# Side-chain substitutions in a minibinder against a peptidase C39-like protein

The starting design was a helical minibinder of 84 residues, modelled against a bacterial peptidase C39-like domain-containing protein.

Target sequence: MTQIKYVSKRNYSDKKPWLQFGAPNRNEYEKWSPEVCGICCLKMIGDAYGFTSNTSLYQLAMECKQKGGFKELPTGEIQGVFHKPLLDLARSYGLDGNIESNLDLEKITAALQNDRFVILSLDKSKVDPRLKGGHLVLVHAYESASETFLINDPEPILAEDGQNVEIDFNRLEKISNKKGLIIWQGEKI

Starting design: PPNLTPEEKELLKEEEREEEIEELLNYLITLTNVVKGVKEMSKEDREDVIEVLEELRKKLKKHGVLSEETENTIDALIKKLRSA

Co-folded model of the target and the binder:
């Protein structure tokens, strides 16, 4: 079983979190740190294989942006991360995967049983009606006896602590957008 | 963990030390890349980076893993930050 070290969008315990994030200044940290839930999921997977251990969240986000993963609107709003560029980024680091538009819980459990990882889109409004939009989390384990998933949530909305959040089948079904990515270690030649 | 032998406790301490050293060295790589943007840093930002670099030096020295190459890297980064 591949060990997963938790990564969050912000290191709230670090008095200099912009440096841990790897941003060139505080303004870039404040601009980008809210946008990196999918980047955190990729880094957790990549770090488990040693592929991204030397690569900050900021560097990954900027590489993803270069691949078309984010769009800056004239209003200053940032849209993303888009899933195809996130997959392209994963592949550039030695991972592989699929984009899934019908990602039901059966597909998720099958992926986990085959030593794969799932980056799953959640509907934030189904978790807390005051929140809006999608949110990407890492689903990294499933226990069939209890029908319970383990999730790493890079910006905790499911529980106070985002690491190894337990969520049952029925709750996850209710909040899932049924789309995301299945990621695995790529072949090396 | 309450039921560990003294030998198991010592192995866990060494694993934790090795993980901390790896994290410190990875953070130095991150800071090296951050300093590439030194021209865009405020004075306050440059002072923050210097403070963290000195903390890294101290921690690496405490662990007995501060090589001459690593110390020269930290010194060069601090000099670049101070001269900007």
């Amino acid at each position: 079983m591949t060990q997963i070290k938790y990564v969050s969008k912000r290191n709230y315990s670090d008095k200099k979190p912009w440096l841990q994030f790897g941003a060139p200044n505080r303004n870039e940290y404040e601009k980008w740190s809210p946008e990196v839930c999918g980047i955190c999921c990729l880094k957790m997977i990549g770090d488990a294989y040693g592929f991204t251990s030397n690569t900050s969240l900021y560097q990954l986000a900027m590489e993803c942006k270069q691949k078309g993963g984010f769009k800056e609107l004239p209003t200053g709003e940032i849209q993303g991360v888009f899933h195809k560029p996130l997959l392209d980024l994963a592949r550039s680091y030695g991972l592989d995967g699929n984009i899934e538009s019908n990602l039901d819980l059966e597909k998720i459990t099958a992926a986990l049983q085959n030593d794969r990882f799932v980056i799953l889109s959640l509907d934030k409004s189904k978790v807390d009606p005051r929140l809006k939009g999608g949110h990407l989390v890492l689903v990294h384990a499933y226990e069939s006896a209890s029908e319970t998933f383990l999730i790493n949530d890079p910006e905790p909305i499911l529980a106070e602590d985002g690491q190894n959040v337990e969520i049952d089948f029925n709750r996850l079904e209710k909040i899932s957008n049924k789309k995301g990515l299945i990621i695995w270690q790529g072949e090396k030649i | 963990p309450p039921n560990l032998t003294p030998e198991e406790k010592e192995l866990l301490k060494e694993e934790e030390r090795e993980e901390e050293i790896e994290e410190l060295l990875n953070y130095l790589i991150t800071l090296t890349n951050v300093v590439k943007g030194v021209k865009e840093m405020s004075k306050e930002d440059r002072e923050d980076v210097i403070e963290v670099l000195e903390e890294l030096r101290k921690k690496l020295k405490k662990h007995g893993v501060l090589s001459e190459e690593t110390e020269n890297t930290i010194d060069a980064l601090i000099k670049k930050l101070r001269s900007a």

The binder's first helix laid Tyr27 against target Leu19 and Gln20, Leu31 against Leu19, Ile29 against Asn54, and Val34 against Gly22. From its second helix, Glu44, Asp45 and Asp48 formed salt bridges with target Arg26, and Glu51 with target Lys16. Binder Val49 and Val52 rested beside target Leu19.

All structures and binding effects described here were computed, not measured. Each mutant was built from and compared with the running best, initially the starting design.

## 1. Asp48Glu

Binder Asp48 lay against target Lys16 and paired with Arg26. With glutamate in its place, predicted binding was essentially unchanged, and the starting design was retained. Glu48 formed salt bridges with both residues, and touched and hydrogen-bonded to target Trp18. These added contacts brought no evident benefit.

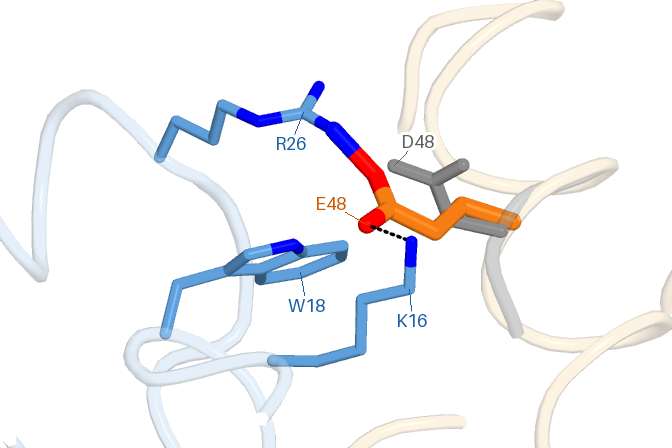
Asp48Glu, with the old side chain in gray, the new one in orange, and target Lys16, Trp18 and Arg26 in blue. In every panel, a dashed line is a polar contact in that particular model; the text counts only contacts that most of the models share.

## 2. Tyr27Leu

Tyr27, in the binder's first helix, rested on target Leu19 and Gln20. Leucine was predicted to destabilize the complex and was not kept. The mutant could not be placed reliably on the target. A shorter, branched side chain probably could not replace the broad face of the ring.

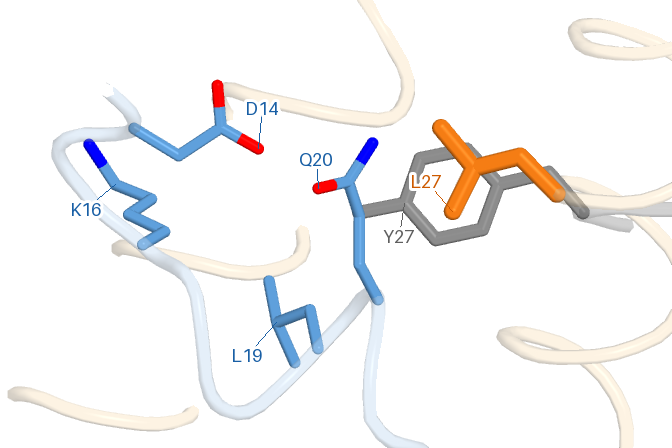
Tyr27Leu near target Asp14, Lys16, Leu19 and Gln20.

## 3. Glu19Asp

Binder Glu19, in the first helix, had no persistent target contact. Shortening it left predicted affinity about the same, and the running best stood. Asp19 only grazed target Lys5, consistent with a peripheral position where either acid served.

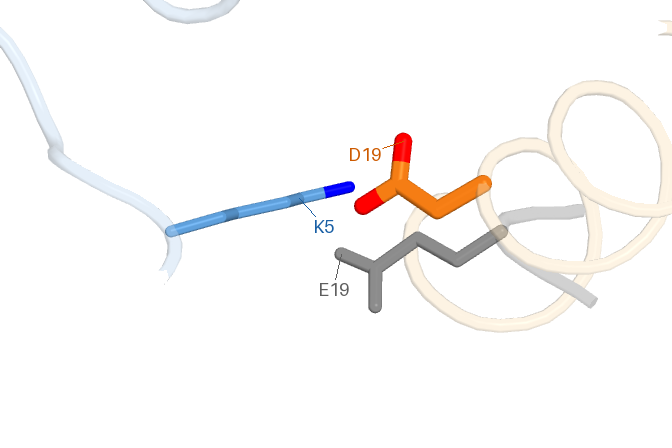
Glu19Asp beside target Lys5.

## 4. Asp45Glu

In the binder's second helix, Asp45 touched target Trp18 and formed a salt bridge with Arg26. Predicted binding was greatly improved by glutamate, and this mutant became the running best. Glu45 preserved both interactions, settled against target Asn25 and Arg26, and hydrogen-bonded to the Arg26 backbone. The extra methylene probably let the carboxylate reach the main chain without giving up its charge partner.

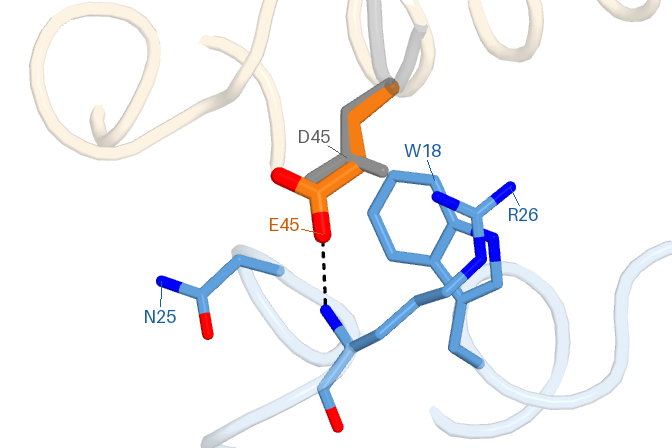
Asp45Glu with target Trp18, Asn25 and Arg26.

## 5. Asn26Arg, Leu31Met, Glu45Lys and Glu51Leu

Binder Asn26 hydrogen-bonded to the backbone of target Ser53 and touched Asn54, while Leu31 met target Leu19. Binder Glu45 and Glu51 paired with target Arg26 and Lys16, respectively. Predicted affinity was much lower, and the mutant was discarded. No dependable binding arrangement emerged. Removing both acids and placing lysine near Arg26 plausibly spoiled the charge match, although no substitution was isolated.

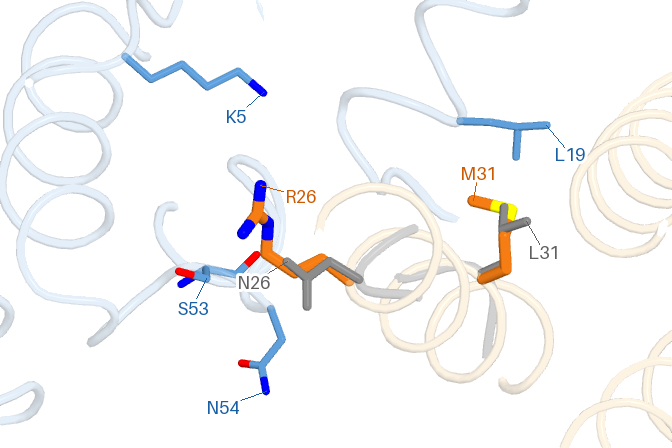
Asn26Arg and Leu31Met, overlaid on the earlier design's pose, with target Lys5, Leu19, Ser53 and Asn54.

## 6. Glu40Thr, Glu45Met, Asp48Met and Glu55Asp

In the running best, Glu45 engaged target Arg26, and Asp48 bridged to both Lys16 and Arg26. Binder Glu40 brushed target Asn25, and Glu55 had no regular partner. Together the substitutions were predicted to destabilize the complex severely, and none was adopted. The mutant's position on the target was uncertain. Methionine offers length but no charge, so lost salt bridges were a likely contributor.

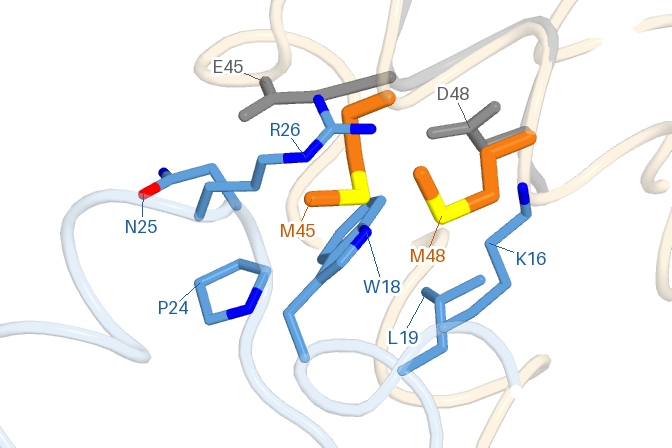
Glu45Met and Asp48Met, superposed on the earlier design's pose, near target Lys16, Trp18 and Arg26.

## 7. Ile29Gly

Ile29, in the binder's first helix, leaned on target Asn54. Glycine reduced predicted binding and was rejected. Gly29 made no lasting target contact, and binder Asn26 also lost touch with Asn54. The cost may have reflected both the missing side chain and glycine's tendency to loosen helices.

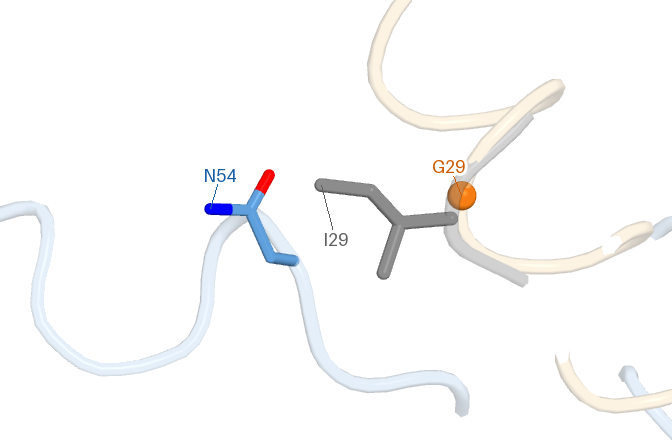
Ile29Gly beside target Asn54.

## 8. Tyr27His

Histidine replaced binder Tyr27, the ring covering target Leu19 and Gln20. Predicted affinity was far lower, so tyrosine stayed. His27 only skimmed those residues. Taken with the leucine mutant, this suggested that neither a small polar ring nor hydrophobicity alone sufficed, and that tyrosine's size and shape mattered.

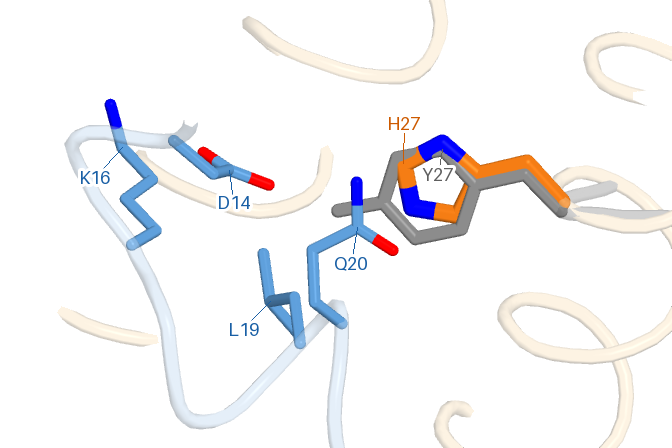
Tyr27His near target Asp14, Lys16, Leu19 and Gln20.

## 9. Ile29Val, Leu31Phe, Glu40Lys and Glu45Lys

Binder Ile29 and Leu31 contacted target Asn54 and Leu19, respectively. Binder Glu40 lay at the edge of target Asn25, and Glu45 held Arg26. Predicted binding was sharply reduced, leaving the running best in place. Modelling gave no trustworthy complex. Charge reversal near Arg26 may have caused repulsion, but could not be separated from the hydrophobic substitutions.

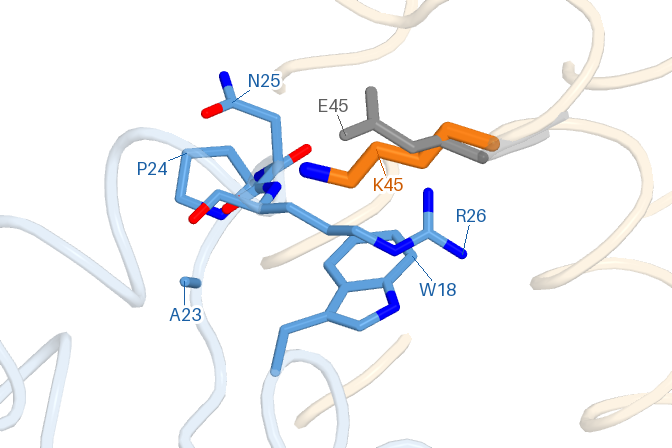
Glu45Lys, overlaid on the earlier design's pose, with target Trp18, Pro24, Asn25 and Arg26.

## 10. Asp48Tyr

Binder Asp48 formed salt bridges with target Lys16 and Arg26. Tyrosine was predicted to destabilize the complex strongly and was not retained. Tyr48 lay against Lys16 and Leu19, but could form no salt bridge. Binder Glu51 and Val52 lost their Lys16 contacts, and Asn26 parted from target Asn54, although Glu40 gained a backbone hydrogen bond with target Asn25. Since glutamate had been tolerated, the likely cause was lost charge, disruptive bulk, or both.

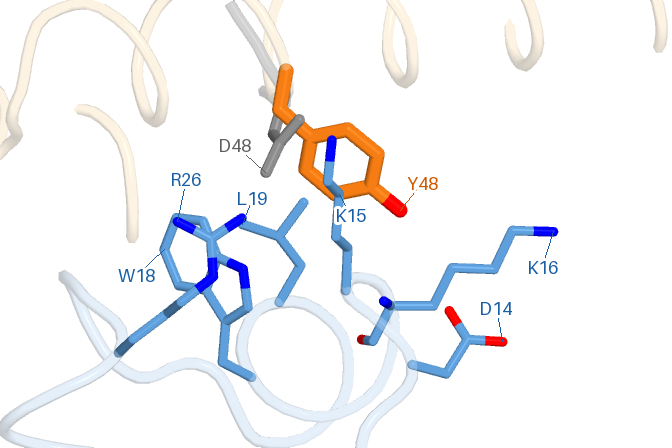
Asp48Tyr among target Lys16, Trp18, Leu19 and Arg26.

## 11. Val34Leu, Met41Tyr, Glu45Val and Asp48Phe

Binder Val34 sat against target Gly22 and Ala23, and Met41, in a loop, grazed target Pro24. Binder Glu45 and Asp48 shared target Arg26. The mutant had much lower predicted affinity and was set aside. Its binding geometry was unresolved. Hydrophobic side chains at 45 and 48 would leave Arg26 without these partners, though the enlargements at 34 and 41 could also have contributed.

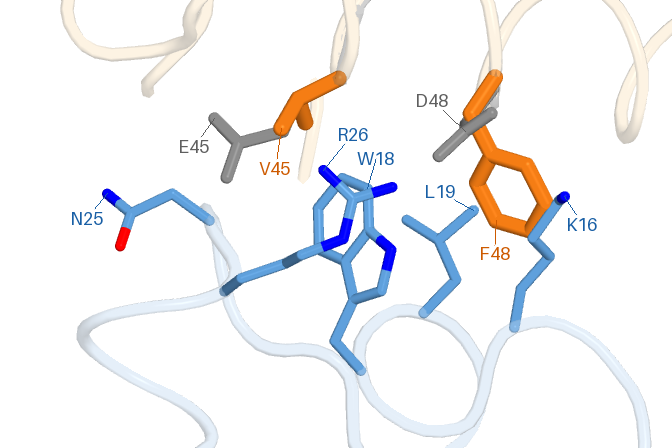
Glu45Val and Asp48Phe, superposed on the earlier design's pose, near target Lys16, Trp18, Leu19 and Arg26.

## 12. Val49Ala

Val49, in the binder's second helix, touched target Trp18 and Leu19. Alanine left predicted binding about level, and the running best kept its valine. Ala49 contacted only Leu19, and binder Glu51 lost its salt bridge with target Lys16. Meanwhile, binder Met41 met Trp18 and Glu40 gained a backbone hydrogen bond with target Asn25, which may have offset the losses.

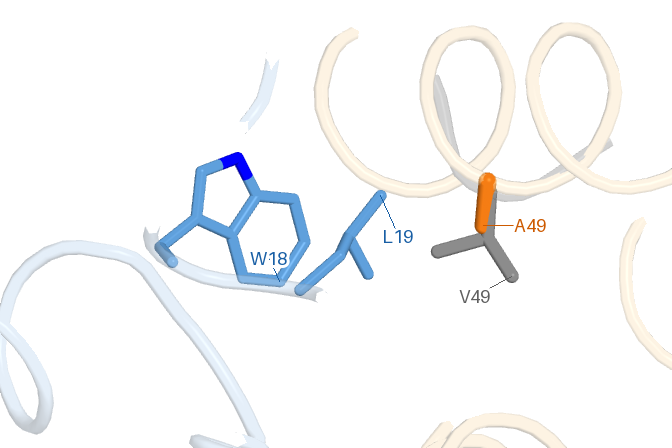
Val49Ala with target Trp18 and Leu19.

## 13. Asn26Tyr, Tyr27His, Gly37Lys and Glu45Met

Binder Asn26 bonded to the backbone of target Ser53, and Tyr27 covered Leu19 and Gln20. Binder Gly37 just reached target Pro24, and Glu45 paired with Arg26. A large reduction in binding was predicted, and the mutant was dropped. It found no well-defined seat on the target. Tyr27His had been very costly alone and might have sufficed, while losing the Glu45 carboxylate probably added to the damage.

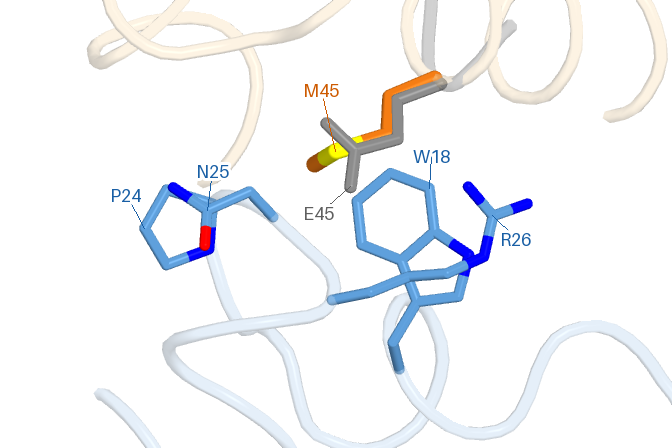
Glu45Met, overlaid on the earlier design's pose, with target Trp18, Pro24, Asn25 and Arg26.

## 14. Glu22Gln, Tyr27Ile, Asn33Tyr and Val34Gln

Along the binder's first helix, Glu22 brushed target Ser53, Tyr27 rested on Leu19 and Gln20, Asn33 hydrogen-bonded to Gln59, and Val34 met Gly22 and Ala23. This combination was predicted to destabilize the complex greatly and was not pursued. The modelled placement was unreliable. Losing the Tyr27 ring fitted the earlier pattern, but the effects of a bulkier residue at 33 and a polar one at 34 remained unknown.

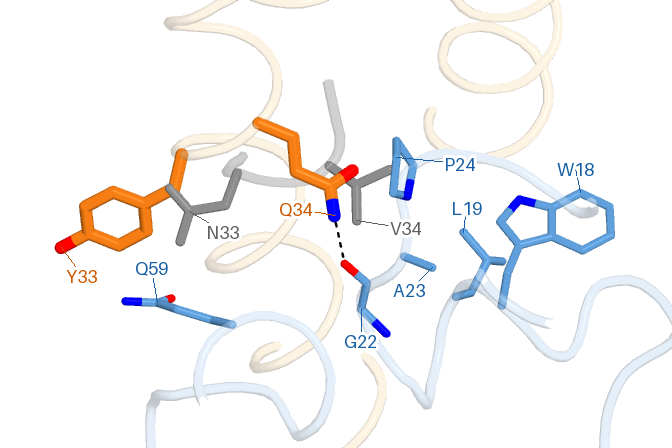
Val34Gln and Asn33Tyr near target Leu19, Gly22, Ala23 and Gln59.

## 15. Leu31Ala, Glu40Gln, Asp48Glu and Thr70Gln

Binder Leu31 touched target Leu19, Glu40 grazed Asn25, and Asp48 paired with Lys16 and Arg26. Thr70, in the binder's third helix, had no stable target contact. Predicted affinity was higher, and the mutant became the running best.

Gln40 lay against target Pro24 and made a backbone hydrogen bond with Asn25. Glu48 kept the Arg26 salt bridge and hydrogen-bonded to target Trp18, while touching Lys16 without bridging to it. Ala31 made only slight contact with Leu19, which binder Val34 now reached. Binder Asn26 lost its contact with target Asn54, and Gln70 remained unengaged. A closer fit around Pro24 and Trp18 may have helped, but no single substitution could be credited, and Asp48Glu alone had been neutral in the starting design.

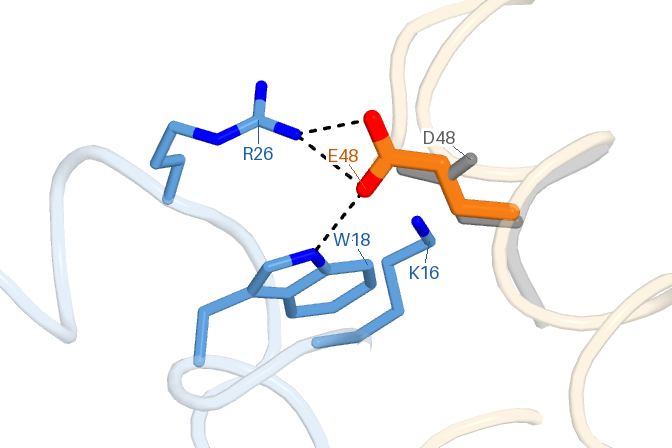
Asp48Glu with target Lys16, Trp18 and Arg26.

## The final design and the target's preferences

The best design overall was mutant 15, which differed from the start by Leu31Ala, Glu40Gln, Asp45Glu, Asp48Glu and Thr70Gln. Its predicted binding was greatly improved over the starting design, and its interface was modelled with confidence.

Final design: PPNLTPEEKELLKEEEREEEIEELLNYLITATNVVKGVKQMSKEEREEVIEVLEELRKKLKKHGVLSEEQENTIDALIKKLRSA

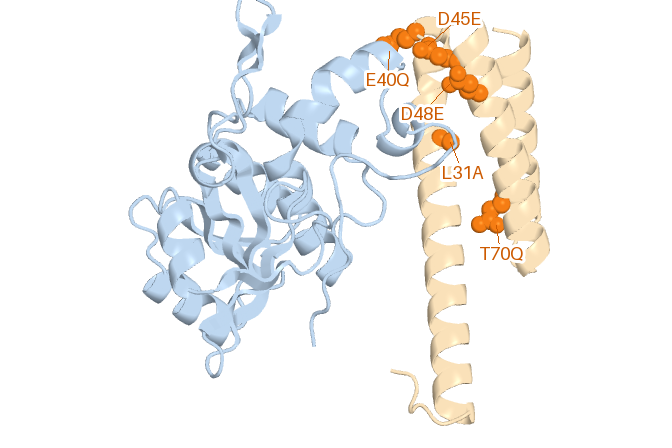
The final complex, with the target in pale blue, the binder in pale orange, and side chains that differ from the start as orange spheres.

The predictions favored acidic side chains facing target Arg26 and Lys16. Binder position 45 did best with glutamate, long enough to reach the Arg26 backbone, while position 48 accepted either acid. Target Leu19 and Gln20 were best served by tyrosine at binder position 27, and Asn54 by isoleucine rather than glycine at 29. Binder Asn26, Val34, Gln40, Glu51 and Val52 also lined the interface, but were not tested individually. There was latitude for aspartate at 19, alanine at 49 and, in combination, alanine at 31.

The predictions argued against smaller replacements for Tyr27, glycine at 29 and tyrosine at 48. Every mutant with a basic or hydrophobic residue at 45 also had much lower predicted affinity, although each carried other substitutions.